# Mutating a minibinder against YoeB

The target is the putative mRNA interferase YoeB from Gammaproteobacteria.

Target sequence: MYQLKVTDKFNADLDKIEKTNKKLLRKIDNLLIDTKQNPRTGIGKPERLKYYSTREIYSRRIDREHRLVYEILEDKTIVILLTAFGHYSSNSKYIAKIV

Starting binder sequence: ASEELVEQFIAFFEKLMKETPEDLIEGDDPDDEDDVLTLGVKLFGQATGIEAVKDPAVREELKAAMRKRIREARAAYKARKAAQ

Backbone model:
């Protein structure tokens, strides 16, 4: 089971979701439960984002507009939660800057 | 799947997921409903250790039974709301 680590962007994204469509918080919680157990498979149609070179980054569907994006650090058994608001194409600059 | 297994799953699903059929009624995204049911069956098998729940066919039967329960609850909710 992986340990989840949050980022400031992820926390800000959760605040925006709470203000605009708080029902999605339940979906996000379910995705996180499943991600902790199996970060590469499961619910939300997990998809590896190939444009980030050697970084292991996945996306799961929250709804039509939003994606859960996270990075797997397998050597530490950690998942870093990157974004939750908007699509991963809209967040590409932020995702690219996380090292 | 036995009738007892189905009822055991439904009771587990409502308790562990902190959702009732009524909470799922307001959801209108079929992909989300399937995801919730898939996670629920997985956690049910983990929590109980019931060997039959490892069978993919049994898992689909449990999901179908809960989906039917959700559809029935939606119909009751709509009838109640129309009376208000």
């Amino acid at each position: 089971m992986y340990q989840l680590k949050v980022t400031d962007k992820f926390n800000a994204d959760l605040d925006k979701i709470e203000k605009t469509n708080k029902k999605l918080l339940r979906k996000i919680d379910n995705l996180l439960i499943d991600t902790k157990q199996n970060p590469r498979t499961g619910i939300g149609k997990p998809e590896r984002l190939k444009y980030y070179s050697t970084r292991e980054i996945y996306s799961r569907r929250i709804d039509r507009e939003h994606r859960l994006v996270y990075e797997i650090l397998e050597d530490k058994t950690i998942v870093i939660l990157l974004t939750a608001f908007g699509h991963y194409s809209s967040n590409s600059k932020y995702i690219a800057k996380i090292v | 799947a036995s009738e007892e297994l189905v009822e055991q799953f439904i009771a587990f699903f409502e308790k562990l997921m902190k959702e009732t059929p009524e909470d799922l009624i307001e959801g209108d995204d079929p992909d989300d409903e399937d995801d919730v049911l898939t996670l629920g069956v997985k956690l049910f098998g983990q929590a109980t250790g019931i060997e039959a729940v490892k069978d993919p066919a049994v898992r689909e039967e449990l999901k179908a039974a809960m989906r039917k329960r959700i559809r029935e609850a939606r119909a009751a909710y709509k009838a109640r709301k129309a009376a208000q």

Every structure and outcome here is a model's prediction, with nothing measured in a lab.

## D32E and K42A

What happens when the starting binder takes D32E and K42A?

Computed binding drops sharply, and neither mutation is kept. In the binder's second helix, D32 forms a salt bridge with target K27, while K42 pairs with target D34 and hydrogen-bonds to target Q37 and N38. The variant cannot be placed reliably. Glutamate keeps its charge, whereas alanine can make none of lysine's bonds, so K42A is the likelier cause.

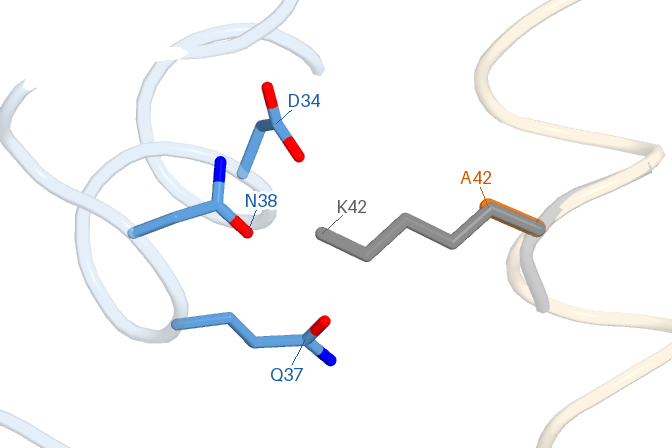
K42A overlaid on the earlier pose near target D34, Q37 and N38, with the old side chain gray, the new one orange and target residues blue. In every panel, a dashed line is a polar contact in that particular model; the text follows the consensus of the predictions, so the two can differ.

## L16Y and D32N

How does the starting binder fare with L16Y and D32N?

This variant is more likely to bind, by the model, and becomes the best design so far. Binder N32 replaces the salt bridge to target K27 with a hydrogen bond, suggesting that a neutral polar group suffices. Position 16, in the binder's first helix, has no lasting target contact before or after. The contacts do not explain the gain.

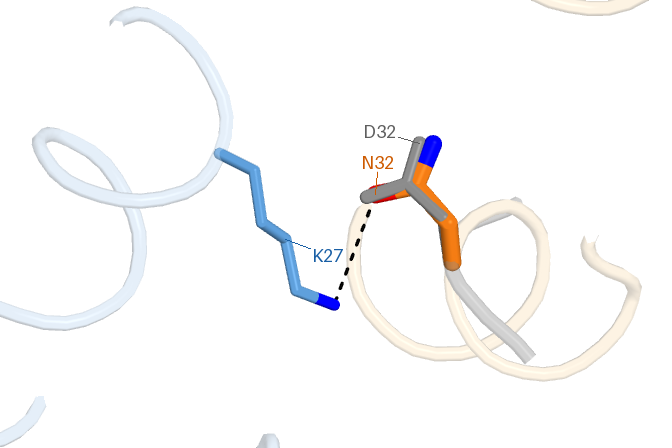
D32N beside target K27.

## K18E and D29E

What do K18E and D29E do to this design?

Predicted affinity decreases greatly, so both are dropped. Binder K18 makes a backbone hydrogen bond to target R26, and D29, in a binder loop, pairs with target R61. One mutation reverses a charge and the other lengthens an acid, but without a dependable pose the cause is unclear.

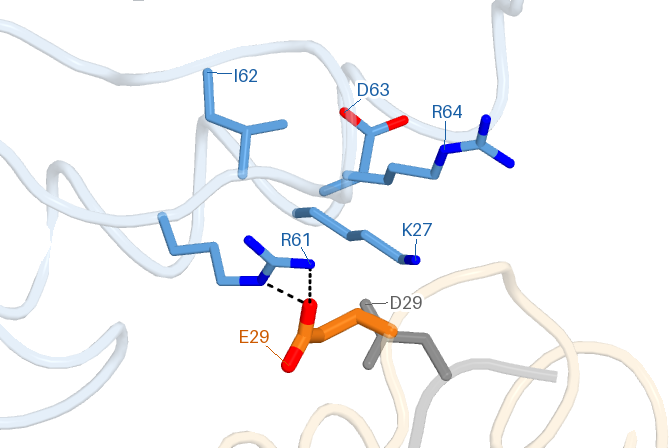
D29E with target K27, R61, I62, D63 and R64.

## D23Q and L39M

Do D23Q and L39M help or hurt?

The pair is predicted to be very harmful and is discarded. Binder D23 only grazes target K23, whereas L39, in the second helix, rests against target N30, D34 and I43. Flexible methionine may fill that spot less well than branched leucine, although the new pose is uncertain and D23Q may contribute.

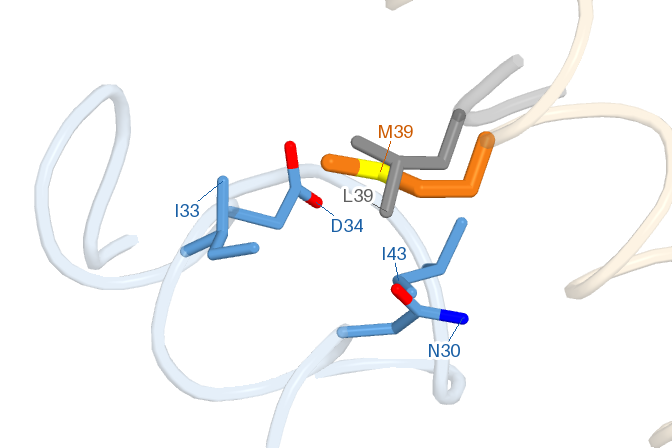
L39M among target N30, I33, D34 and I43.

## K18N, D29L and K42Q

What follows from combining K18N, D29L and K42Q?

The variant badly underperforms in silico and is set aside, with no trustworthy pose. The binder residues it replaces contact target R26, R61 and the D34 patch, respectively. All three lose their charge. Glutamine can hydrogen-bond but cannot form a salt bridge with target D34, a possible weakness shared with K42A.

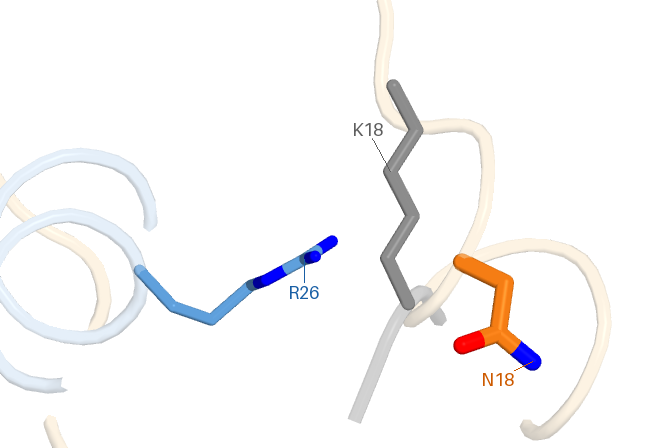
K18N overlaid on the earlier pose near target R26.

## D31I and D35E

How does the binder respond to D31I and D35E in its second helix?

It becomes far less likely to bind, by the model, and neither mutation stays. Binder D31 pairs with target K45. Binder D35 pairs with target K27, lies against target I43 and hydrogen-bonds to the backbone of target G44. The new contacts are unresolved, but isoleucine removes a charge and the longer glutamate may overshoot that backbone.

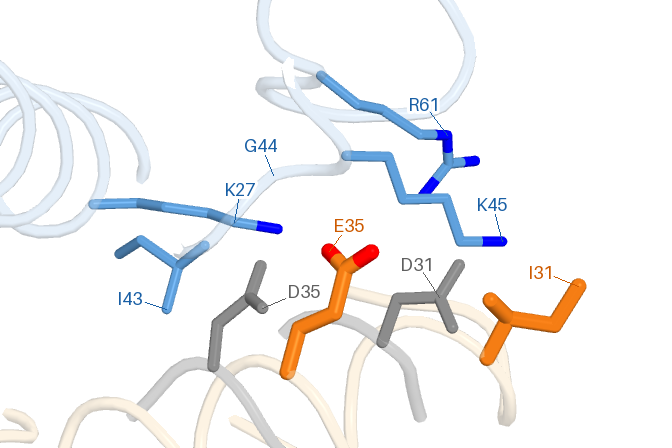
D35E and D31I with target K27, I43, G44, K45 and R61.

## Y16N, M17P and E19K

What is the effect of Y16N, M17P and E19K in the first helix?

Computed binding falls steeply, and all three are rejected. Binder Y16 has no regular target contact, while M17 and E19 merely brush target N30 and R26, respectively. No reliable pose emerges. Proline may break the helix, and lysine may be repelled by target R26.

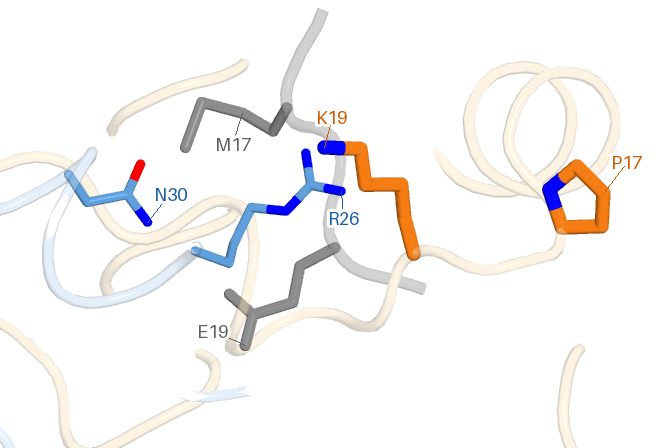
E19K and M17P overlaid on the earlier pose near target R26 and N30.

## D31E and D35S

Where do D31E and D35S take the design?

Predicted affinity decreases markedly, leaving the best design so far unchanged. Binder E31 retains the charge that suits target K45, but serine at 35 cannot form aspartate's salt bridge with target K27. That points toward D35S, though there is no firm pose to confirm it.

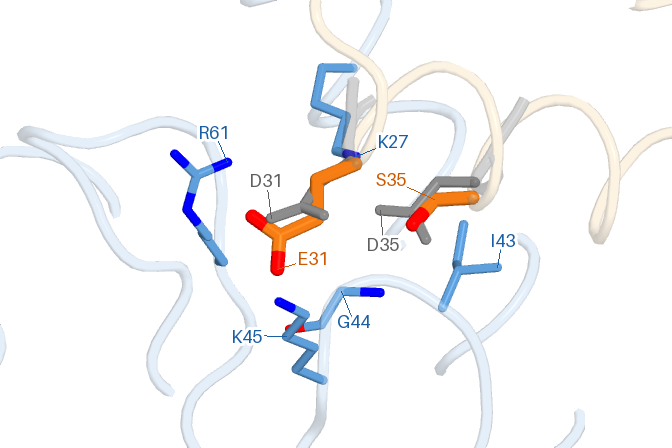
D35S and D31E overlaid on the earlier pose near target K27, I43, G44, K45 and R61.

## N32W and D35Y

What do the aromatic mutations N32W and D35Y bring?

They are predicted to be strongly harmful together and are not carried forward. Binder N32 and D35 both bond to target K27 through small polar side chains. Two large rings may crowd that lysine while removing its acidic partner, and the model finds no convincing placement.

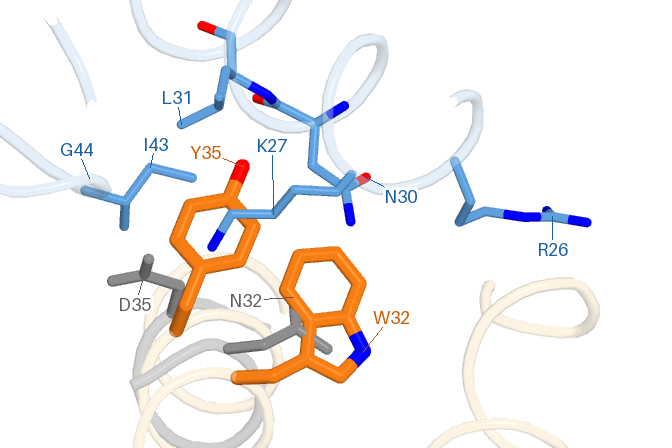
D35Y and N32W overlaid on the earlier pose, with target residues including K27, N30, I43 and G44.

## D31E, D35Y and Q46S

How does a variant with D31E, D35Y and Q46S compare?

It underperforms in silico by a wide margin and is dropped, its pose uncertain. Binder Q46 hydrogen-bonds to target Q37, which serine may be too short to reach. Binder E31 could still pair with target K45, but losing binder D35 and its hold on target K27 and G44 is a recurring suspect.

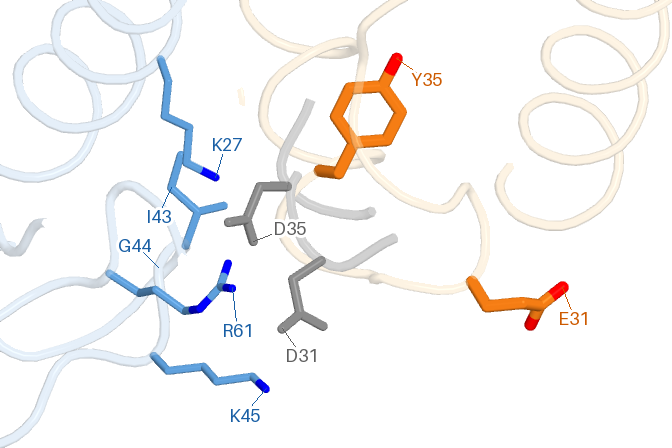
D35Y and D31E overlaid on the earlier pose near target K27, I43, G44, K45 and R61.

## K42Y and Q46L

What comes of K42Y and Q46L, one helical turn apart?

Computed binding goes far down, so the original residues stay. Binder K42 and Q46 together serve the polar patch of target D34, Q37 and N38. Tyrosine lacks the positive charge and leucine's side chain cannot hydrogen-bond, which may be why the variant has no well-defined pose.

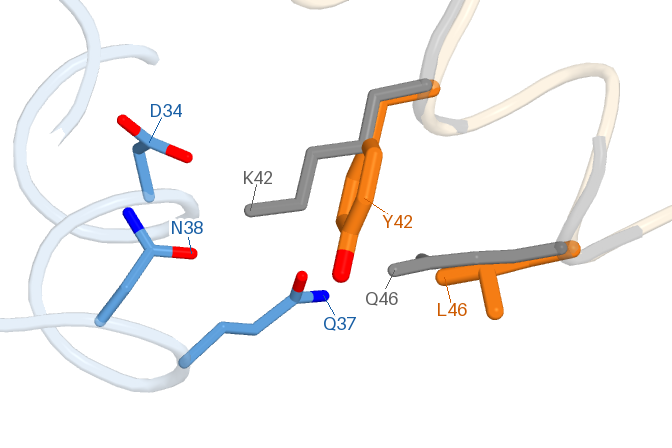
K42Y and Q46L overlaid on the earlier pose near target D34, Q37 and N38.

## K18R, L39K and L43Y

Which way do K18R, L39K and L43Y move the prediction?

Binding becomes much less likely, by the model, and none is retained. Binder position 18 stays positive near target R26. L39K puts a charge where leucine meets hydrophobic target I43, and L43Y enlarges a binder residue that skims target I33 and Q37. Either could spoil the fit, but the new contacts cannot be assigned.

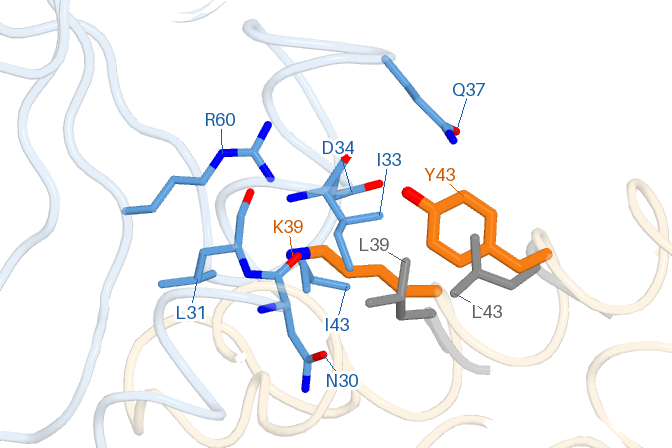
L39K and L43Y overlaid on the earlier pose, with target residues including N30, I33, D34, Q37 and I43.

## M17F and D31E

What results from pairing M17F with D31E?

Predicted affinity increases, and both join L16Y and D32N in the best design so far. Where binder D31 pairs only with target K45, E31 lies against both K45 and R61 and forms salt bridges with them. Binder N32 also settles against target K27, while F17, like methionine, just grazes target N30.

Glutamate's extra reach plausibly explains the gain, though M17F may share in it. The result also suggests that the earlier D31E variants suffer from their other mutations.

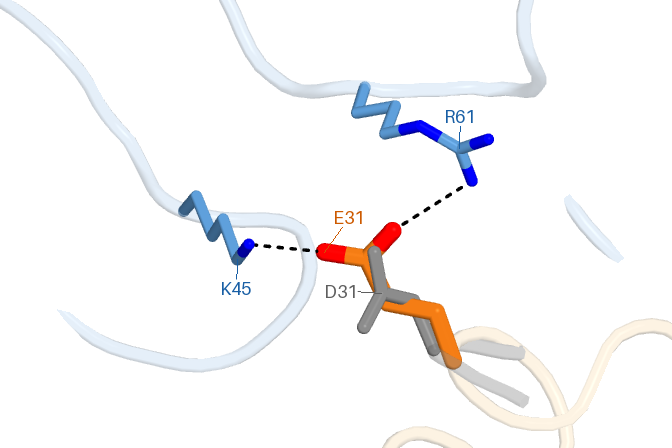
D31E with target K45 and R61.

## T20N and R69K

How do T20N and R69K affect this design?

The model predicts considerable harm, and the variant is discarded. Binder T20, in the first helix, lightly touches target R26, and R69, in the third, has no persistent target contact. The new pose is unreliable, and the old contacts do not account for the loss.

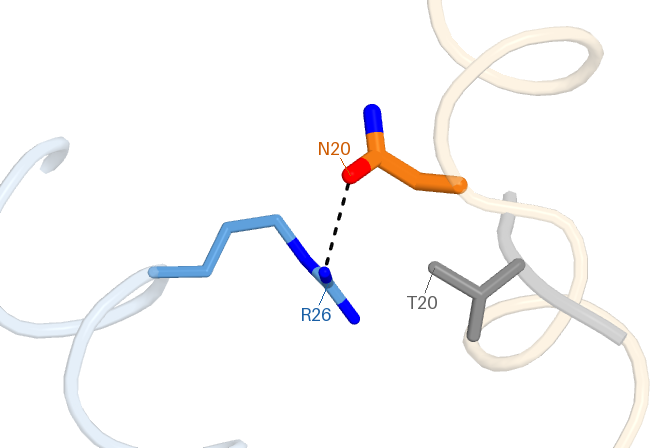
T20N near target R26.

## T20N, P21L and D55S

What if T20N comes with P21L and D55S?

This variant outperforms the best design so far in silico, and all three mutations are kept. Binder N20 now leans on target R26 and hydrogen-bonds to target N30, perhaps because its amide reaches farther than threonine's hydroxyl. Binder E19 also closes against target R26, while D29 loses its salt bridge to target R61 and N32 its packing against target K27.

Binder positions 21 and 55 have no stable target contact before or after. Since T20N appears in both a loss and a gain, the accompanying mutations seem to matter, and it cannot take sole credit.

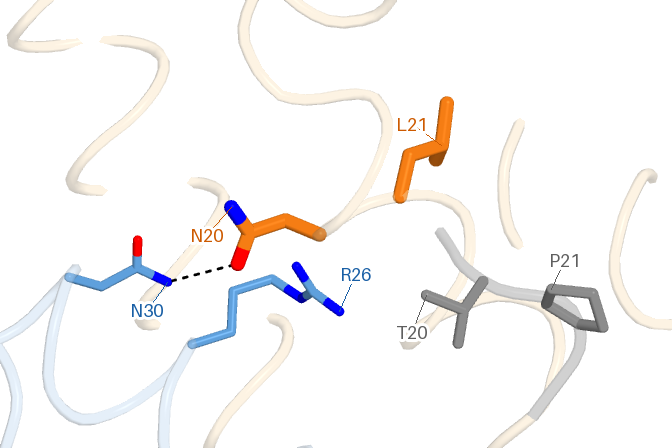
T20N and P21L near target R26 and N30, with the old binder overlaid on the new pose.

## T38D and L43F

What do T38D and L43F do in the second helix?

Computed binding goes down, and neither is adopted. Binder T38 sits against target I43, but aspartate hardly touches it, perhaps because a charge suits that hydrophobic side chain poorly. Leucine and phenylalanine at binder position 43 both rest on target I33, so T38D is the more likely cause.

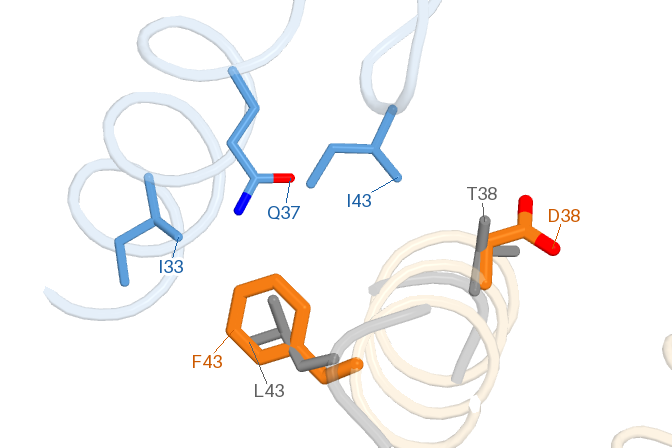
L43F and T38D with target I33, Q37 and I43.

## The final design and what YoeB wants

The best design overall carries L16Y, M17F, T20N, P21L, D31E, D32N and D55S. It far outperforms the start in silico, and its interface is predicted with confidence.

Final binder sequence: ASEELVEQFIAFFEKYFKENLEDLIEGDDPENEDDVLTLGVKLFGQATGIEAVKSPAVREELKAAMRKRIREARAAYKARKAAQ

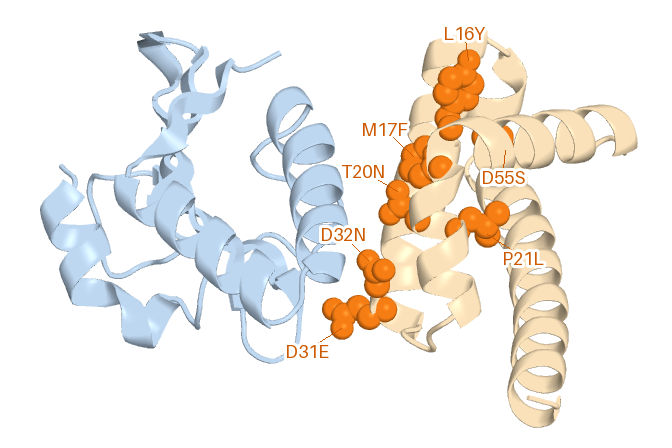
The final complex, with the target pale blue, the binder pale orange and side chains that differ from the start as orange spheres.

The predictions favor a second helix that matches three kinds of target surface. For the basic residues, it offers a long acid, E31, to target K45 and R61, and a short acid, D35, to target K27 and the G44 backbone, with polar N32 also bonding to K27. Against hydrophobic target I43 and I33, it places uncharged T38, L39 and L43. At the polar patch, positive binder K42 meets target D34, Q37 and N38, and the amide of Q46 adds a bond to Q37.

The first helix supports these contacts with acidic E19 and D23 at target R26, and the amide of N20 at target N30.

The predictions argue against replacing binder D35, L39 or K42, since every variant that does so fares much worse. They also caution against a charge facing target I43 or a proline at binder position 17. Because every variant combines mutations, these preferences for single positions remain inferences.